# Changes to an antibody Fv at its interface with a Thermoprotei protein

The target was Sjogrens syndrome scleroderma autoantigen 1 from Thermoprotei, or possibly one domain of it.

Target sequence: MKDETLVKKMAELLKSGATMLDKTCPVCNTPLFRLKNDDVVCPKCNSRVYIVSSEEEESRVFSSLAISNLEKTIATKINDLDNRLQRTSDLDELKLLTMILLGLLDALDKIRKLTK

Starting Fv: VH: EVQLQESGPSLVKPSQTLSLTCSVTGDSMTYNAWSWIRKFPGNKLEYMGYIFDEEYTNYHPSLKSRISITRDTSKNQYYLQLNSVTTEDTATYYCASHSGSVWGAGTTVTVSS VL: DIVLTQSPATLSVTPGDSVSLSCRASQSVSRRLHWYQQKSHESPRLLIKYASTRASGIPSRFSGSGSGTDFTLSINSVETEDFGMYFCQQLYDHPYTFGGGTKLEIK

Folding the sequences together gives this model.
């Protein structure tokens, strides 16, 4: 049974000049649409999707919701790490926590560059 | 894997209606858009239009008065009708996915008396 | 209608040469430009999407560049299976339009 509400949303996107892509939403498998401003959206999730092309010709797609959730998770882990850094006097633990912190900051930087 | 195949007559007389069928295998018609494109003698390509569901079609303005694109989801087919053809409609007709990633093999239609 | 002008009309090369094909739009089409290859007796084959993204299965010797009105398809080290017609298509405004094509032929 086709979802008539989704069909109407997709038709409105086409009428507005959006182009239907070959790629589908990683969450719900609905065809993605590229808007005239080059944003890519999922009409079912009502979310922006990011397409990342590699030199290996494979494009990867990421839901903006999933990326936002990951950014929040990383921020939470950084706060947890800060609390442990304040309490530790063990040099081996301090070294490990510092290495983890650098990795989390690098991940956060990559996420923010992806979403710009 | 999605495949498209055109079928229909190879010869149509002027003033008649050109009717072509595109059979789609390997994907559902629902939530997809499907195009008709033609190639004239001399390697000129023209995007004729596309269909997305029964609620939305988009046609080339020069064809709008005589073109109809329809579909039948139970047969997994979509159709081209071009009314009142002239010799200038002689071309190879292609069905294709809206994105252009999949094309049929093409069918050559000649309009002559 | 947006007119796409492809140049040159014919390009004669030897296998191993690197070449560039031009597509110029009569107005900005942003990055909404695709490139197709069509060999004799075959249907068009999508090469490049949205100016610069290779379609699935397309060899890395094909690349696209440009935005706005000027676009280039580059073929690095032409192979014998690359000879044929090349078309650009804009998807910015309806009606979508194609260029007149460039024939890539063996010298």
């Amino acid at each position: 049974m086709k979802d008539e509400t989704l069909v109407k949303k997709m038709a409105e996107l086409l009428k507005s000049g959006a182009t239907m892509l070959d790629k589908t939403c990683p969450v719900c498998n609905t065809p993605l649409f590229r808007l005239k401003n080059d944003d890519v959206v999922c009409p079912k999730c009502n979310s922006r999707v990011y397409i990342v092309s590699s030199e290996e010709e494979e494009s990867r797609v990421f839901s903006s919701l999933a990326i936002s959730n990951l950014e929040k998770t990383i921020a939470t882990k950084i706060n947890d790490l800060d609390n442990r850094l304040q309490r530790t006097s063990d040099l081996d633990e301090l070294k490990l926590l510092t290495m983890i912190l650098l990795g989390l900051l690098d991940a956060l930087d990559k996420i923010r560059k992806l979403t710009k | 894997e999605v495949q498209l195949q055109e079928s229909g007559p190879s010869l149509v007389k002027p003033s008649q209606t050109l009717s072509l069928t595109c059979s789609v295998t390997g994907d559902s018609m629902t939530y997809n858009a499907w195009s008709w494109i033609r190639k004239f003698p001399g390697n000129k390509l023209e995007y004729m239009g596309y269909i997305f569901d029964e609620e939305y079609t988009n046609y080339h303005p020069s064809l709008k008065s005589r073109i109809s694109i329809t579909r039948d989801t139970s047969k997994n087919q979509y159709y081209l009708q071009l009314n009142s053809v002239t010799t200038e409609d002689t071309a190879t007709y292609y069905c294709a996915s809206h994105s252009g990633s999949v094309w049929g093999a093409g069918t050559t239609v000649t309009v002559s008396s | 209608d947006i007119v796409l002008t492809q140049s040159p009309a014919t390009l004669s090369v030897t296998p191993g040469d690197s070449v560039s094909l031009s597509c110029r739009a009569s107005q900005s089409v942003s990055r909404r430009l695709h490139w197709y290859q069509q060999k004799s007796h075959e249907s068009p084959r999508l090469l490049i999407k949205y100016a610069s993204t290779r379609a699935s299965g397309i060899p890395s010797r094909f690349s696209g560049s440009g935005s706005g009105t000027d676009f280039t398809l580059s073929i690095n080290s032409v192979e014998t299976e690359d000879f044929g017609m090349y078309f650009c298509q804009q998807l910015y405004d309806h009606p979508y339009t194609f260029g007149g094509g460039t024939k890539l032929e063996i010298k």

The site comprised the target's N-terminus (K2, D3), a largely hydrophobic helix face (L6, V7, M10, A11, L14), the following loop (G17 to D22) and the stretch from R34 to K36. Binder residues are marked heavy or light and numbered sequentially along each chain; unmarked residues belong to the target.

All structures and binding outcomes here were computed rather than measured. Each mutant was built from, and compared with, the incumbent, the best design up to that point.

## 1. Heavy N32V/Y56R

Heavy N32V/Y56R was predicted to impair binding severely, and no reliable pose emerged. Heavy N32 had only grazed M20, whereas heavy Y56 had rested against L14 and K15. Losing that aromatic surface was a plausible cause, although the changes were not separated.

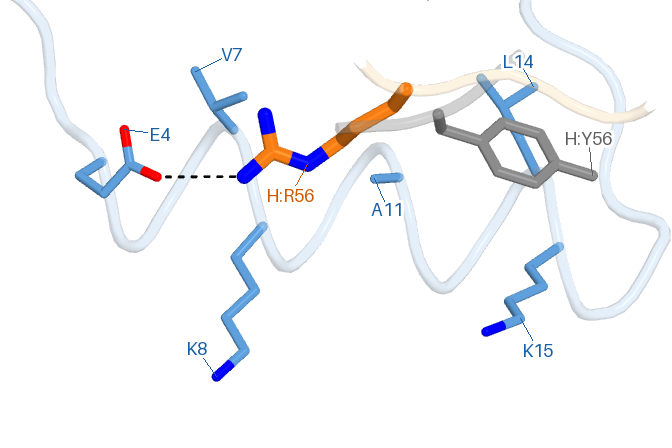
Heavy Y56R near target A11, L14 and K15, with the old side chain gray, the new one orange and target residues blue. Dashes in these pictures mark polar contacts in a single prediction; the text goes by what most predictions agree on, which may be fewer bonds.

## 2. Heavy E54D, light R32I/Y96L

A large predicted impairment of binding followed heavy E54D with light R32I/Y96L. The pose was uncertain, leaving only the old contacts as evidence. Light R32 had hydrogen-bonded to T19 and the backbone of G17, R34 and L35, which an isoleucine side chain cannot do. Heavy E54 had formed a salt bridge with K2, while light Y96 had merely brushed T19.

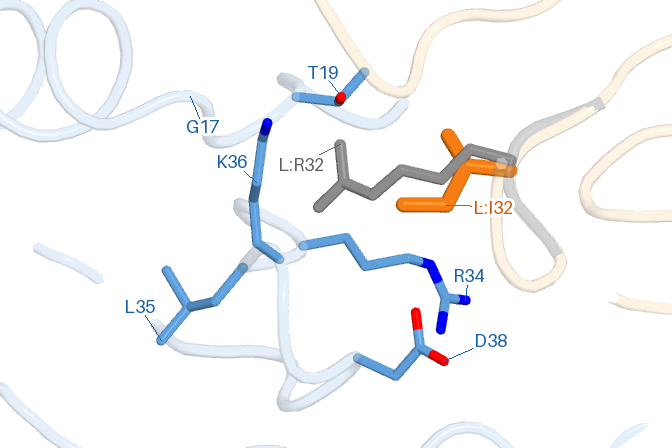
Light R32I, laid onto the earlier pose, near target G17, T19, R34 and L35.

## 3. Heavy Y31W, light D93S

Heavy Y31W with light D93S was predicted to impair binding and gave no dependable pose. Heavy Y31 had lain against K2, L6, V7, M10 and P31 while hydrogen-bonding to the D3 backbone. Tryptophan may have fitted that niche poorly, and serine could not replace the salt bridge from light D93 to K36.

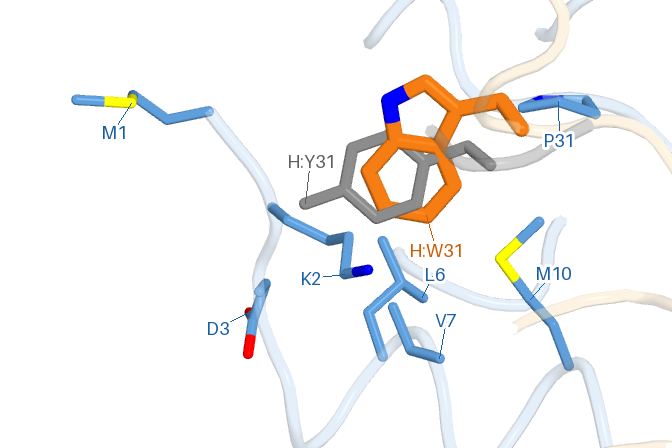
Heavy Y31W among target D3, L6, V7, M10 and P31.

## 4. Heavy Y56E, light D93Y

With heavy Y56E and light D93Y, predicted binding was greatly impaired, and the Fv could not be placed with confidence. The mutant gave up both the ring beside L14 and K15 and the charge paired with K36; either loss might have been responsible.

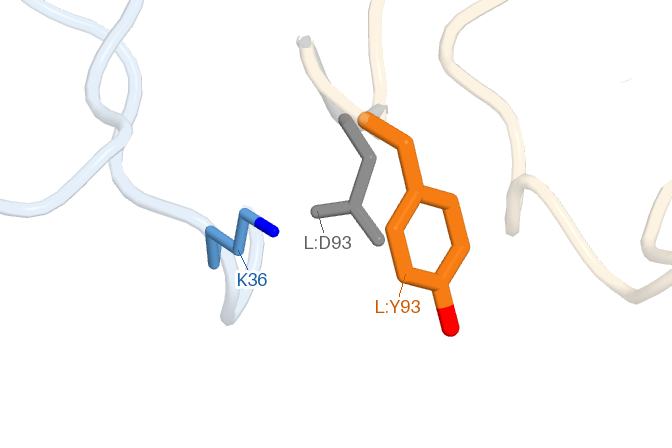
Light D93Y, laid onto the earlier pose, beside target K36.

## 5. Heavy D53W, light Y50F

Heavy D53W with light Y50F was predicted to improve binding, and the mutant became the incumbent. Light F50 kept the tyrosine's contacts with L21 and R34 and added T19, perhaps because a ring without a hydroxyl settled more closely. Heavy W53 touched V7, as the aspartate had. Heavy Y56 gained V7 and A11, although heavy T30 and Y31 lost contact with the target's N-terminus.

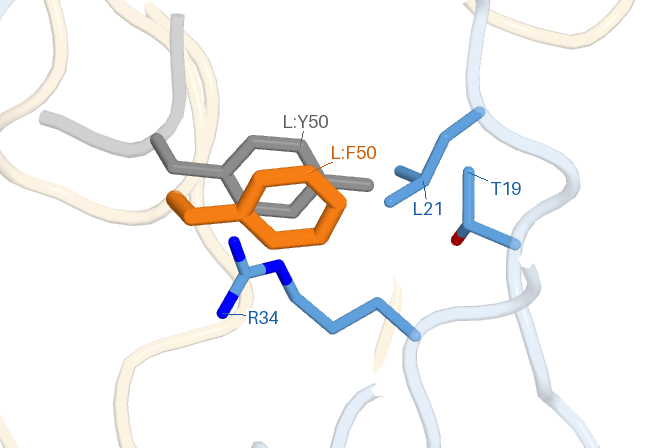
Light Y50F against target T19, L21 and R34.

## 6. Heavy N32G/A33V

Heavy N32G/A33V left predicted binding essentially unchanged and was not retained. The larger heavy V33 met L14 and M20 more fully than alanine had, while heavy G32 made no lasting contact. Heavy F52 gained M20, but heavy Y31 lost L6 and heavy Y56 lost V7, possibly cancelling the benefit.

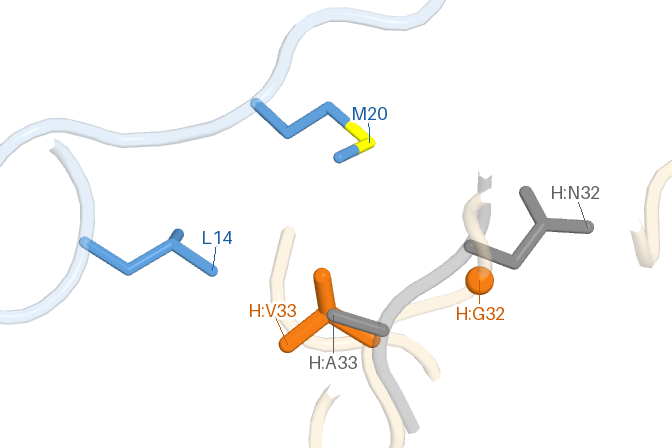
Heavy N32G/A33V beside target L14 and M20.

## 7. Heavy N32G/H98G

The pair heavy N32G/H98G was predicted to impair binding. Heavy H98 had loosely touched L14, A18, T19 and M20, and glycine kept none of these contacts; heavy G32 still skimmed M20. Heavy F52 gained M20, but heavy Y31 drew away from L6 and P31, suggesting a looser fit on the helix.

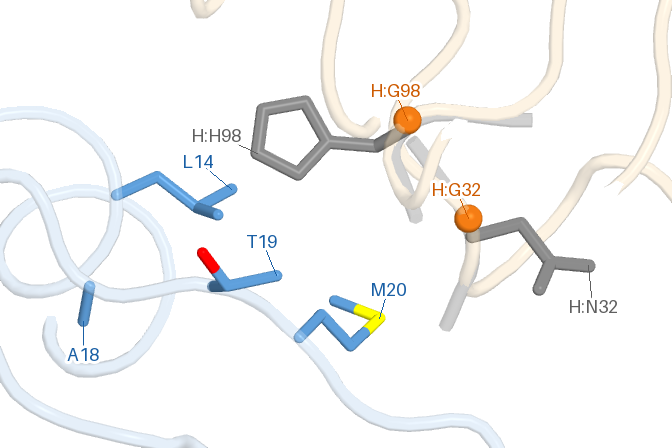
Heavy N32G/H98G near target L14, A18, T19 and M20.

## 8. Heavy A33V/W53D, light Y92W

Predicted binding improved with heavy A33V/W53D and light Y92W, giving a new incumbent. Heavy V33 filled space against L14 and M20. The restored heavy D53 formed a salt bridge with K2, as did heavy E54, and heavy Y31 regained its hydrogen bond to D3. Light W92 held K36 much as tyrosine had. Better hydrophobic and charge complementarity probably contributed, but no change was isolated.

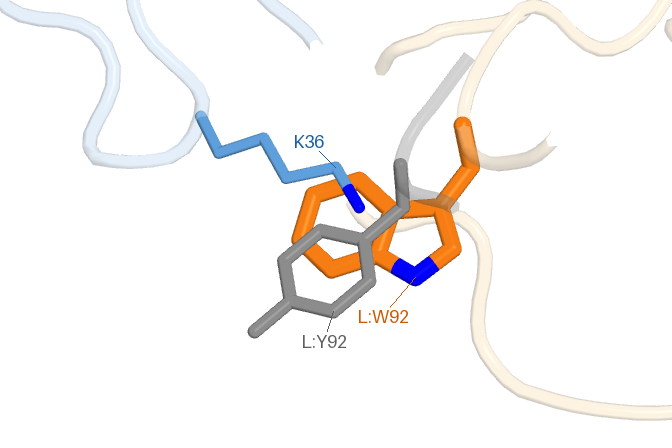
Light Y92W beside target K36.

## 9. Heavy V33L, light F50Y

Heavy V33L with light F50Y was predicted to impair binding sharply, leaving no trustworthy pose. Leucine may have been too long for the space valine occupied beside L14 and M20. Tyrosine also returned a hydroxyl to the ring facing T19, L21 and R34, though the starting Fv had accommodated it.

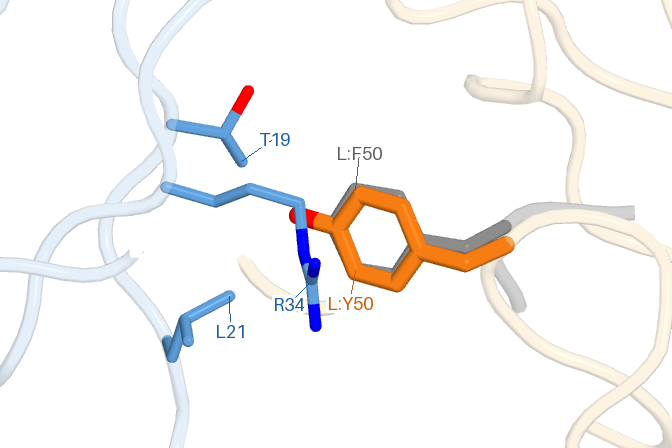
Light F50Y near target T19, L21 and R34.

## 10. Heavy Y31K/Y56M, light L91F

Combining heavy Y31K/Y56M with light L91F impaired predicted binding. Heavy K31 lost the tyrosine's hold on D3, L6, V7 and M10, and heavy D53 and E54 no longer paired with K2. These losses apparently outweighed the new contacts of heavy M56 with A11 and L14, and the closer approach of light F91 to T19.

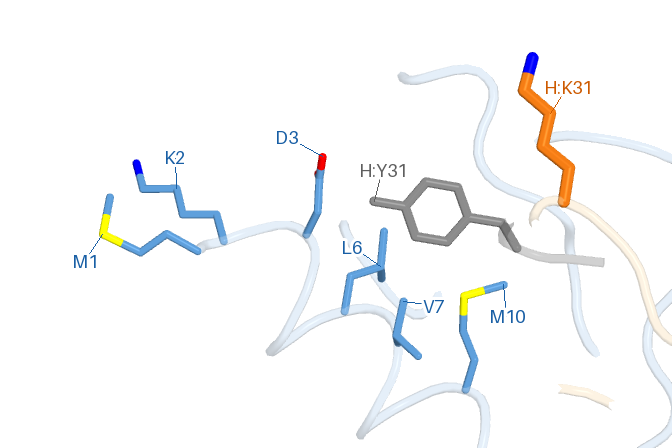
Heavy Y31K near target D3, L6, V7 and M10.

## 11. Heavy S101N, light F50W/L91Q

Heavy S101N with light F50W/L91Q was predicted to impair binding. The changed residues kept their partners: heavy N101 hydrogen-bonded to D22, light W50 lay against T19, L21 and R34, and light Q91 grazed T19. Local contacts therefore explained little, although the distant salt bridges to K2 disappeared and light R54 lost its packing against E55.

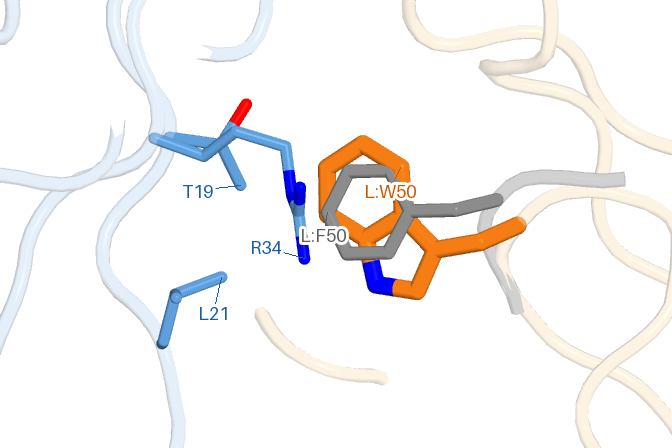
Light F50W against target T19, L21 and R34.

## 12. Heavy Y31W, light F50Y

For heavy Y31W with light F50Y, the prediction was severely impaired binding. Heavy W31 reached L6, M10 and P31 but lost V7 and the hydrogen bond to D3. Light Y50 retained only R34. Light R32 left T19 and paired with D38, close to the like-charged R34. Both chains thus appeared less well seated.

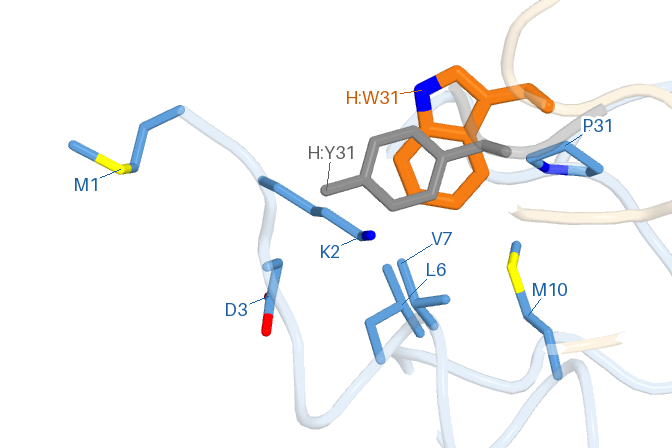
Heavy Y31W among target D3, L6, V7, M10 and P31.

## 13. Heavy F52I/S99L, light S56P

Heavy F52I/S99L with light S56P was predicted to impair binding. Heavy F52 had spanned V7, M10, A11, L14 and M20, but the smaller isoleucine covered only M10. Heavy L99 lost the serine's hydrogen bond to D22, and light P56 the one to E57, so each change removed something potentially useful.

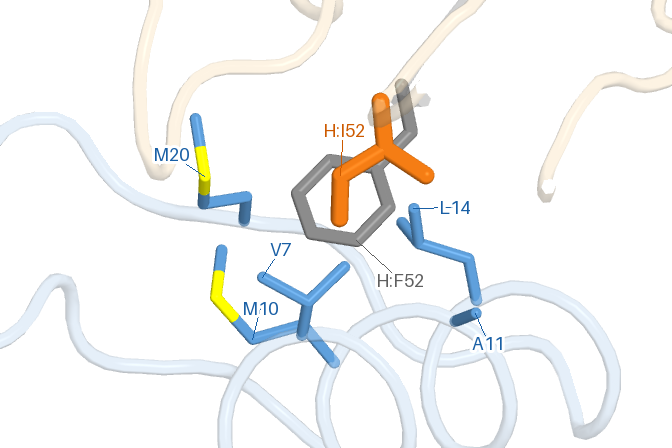
Heavy F52I facing target V7, M10, A11, L14 and M20.

## 14. Heavy N32G/H98G

On this incumbent, heavy N32G/H98G was predicted to improve binding, and it was carried forward. Heavy G32 still brushed M20, and heavy G98 gave up faint contacts with L14 and M20, which did not explain the gain. The same pair had been unfavorable in mutant 7, before heavy A33V/W53D and light Y92W. One possibility was that heavy V33, now covering L14 and M20, made the histidine dispensable.

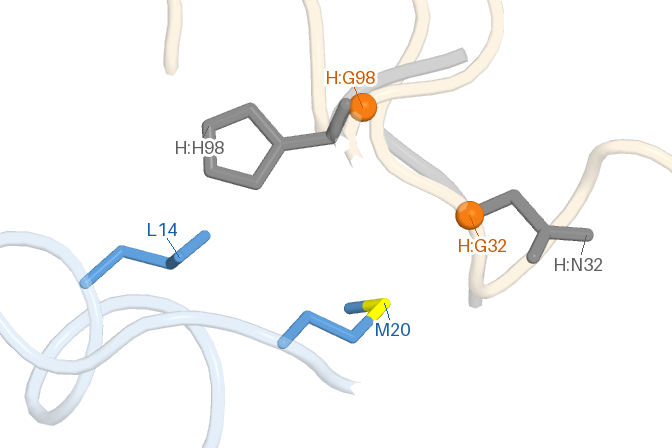
Heavy N32G/H98G near target L14 and M20.

## 15. Light R32G/R54I

Light R32G/R54I strongly impaired predicted binding, and the pose became unreliable. Light R32 had hydrogen-bonded to T19 and the backbone of R34 and L35. Light R54 had formed a salt bridge with E55, alongside backbone hydrogen bonds to S54 and E56. Neither replacement could reproduce arginine's charge or polar reach.

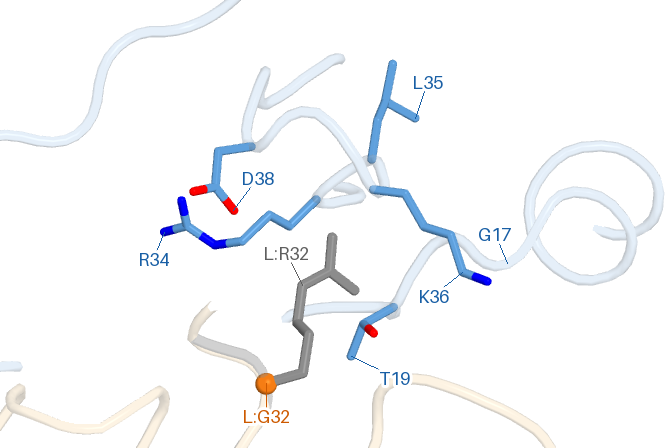
Light R32G, laid onto the earlier pose, near target T19, R34 and L35.

## 16. Heavy S99D, light F50W

Heavy S99D with light F50W was predicted to impair binding greatly, with no credible pose. Heavy S99 had hydrogen-bonded to D22, where aspartate would lose the donor and bring like charges together. Light W50 had kept its contacts with T19, L21 and R34 in mutant 11, making the aspartate the likelier cause.

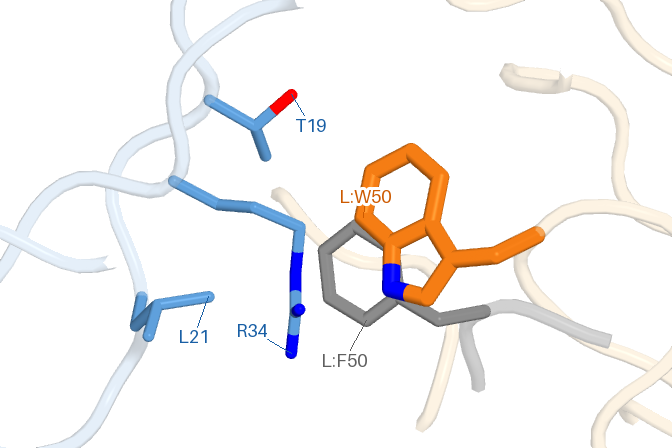
Light F50W near target T19, L21 and R34.

## 17. Heavy F52I/Y56T

Heavy F52I/Y56T brought a large predicted impairment of binding and no well-defined pose. The two rings had together covered the helix from V7 to K15, as well as M20. Smaller, branched side chains probably could not cover the same surface.

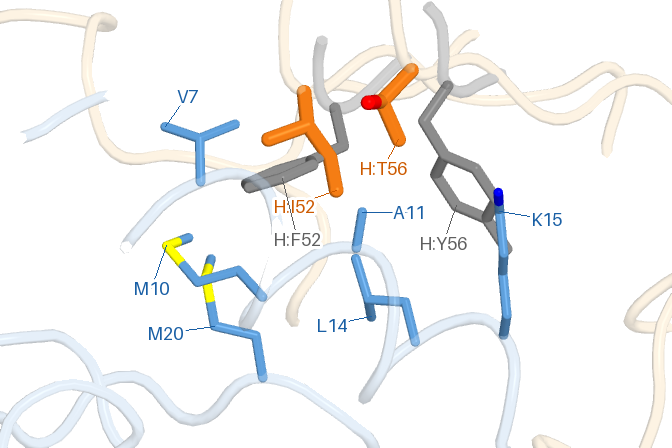
Heavy F52I/Y56T facing target V7, M10, A11, L14, K15 and M20.

## The final design and the target's preferences

Mutant 14 was the best design overall. It carried heavy N32G/A33V/H98G and light Y50F/Y92W, had a confidently modelled interface, and was predicted to bind far better than the starting Fv.

Final Fv: VH: EVQLQESGPSLVKPSQTLSLTCSVTGDSMTYGVWSWIRKFPGNKLEYMGYIFDEEYTNYHPSLKSRISITRDTSKNQYYLQLNSVTTEDTATYYCASGSGSVWGAGTTVTVSS VL: DIVLTQSPATLSVTPGDSVSLSCRASQSVSRRLHWYQQKSHESPRLLIKFASTRASGIPSRFSGSGSGTDFTLSINSVETEDFGMYFCQQLWDHPYTFGGGTKLEIK

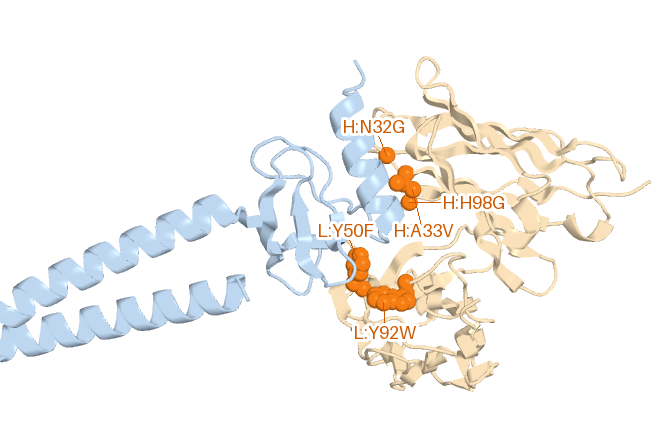
The final complex, with the target pale blue, the binder pale orange and side chains that differ from the start as orange spheres.

Because changes were always made in groups, preferences at single positions remained inferences. On the target's helix, the predictions favored aromatic cover from heavy Y31, F52 and Y56, with a compact heavy V33 against L14 and M20. Light F50 suited T19, L21 and R34. Glycines at heavy 32 and 98 were favored only in the later background.

Around this core, the predictions favored complementary polar groups: acids at heavy 53 and 54 for K2, small hydrogen-bond donors at heavy 99 and 101 for D22, and light W92 and D93 for K36. Light R32 supplied hydrogen bonds to T19 and the R34 and L35 backbone, while light K49, R54 and S56 engaged the acidic E55 to E57 stretch.

The predictions argued against shrinking the rings on the helix, replacing heavy Y31 even with tryptophan, enlarging heavy V33 or light F50, placing an acid beside D22, and removing the charges at light R32, R54 or D93.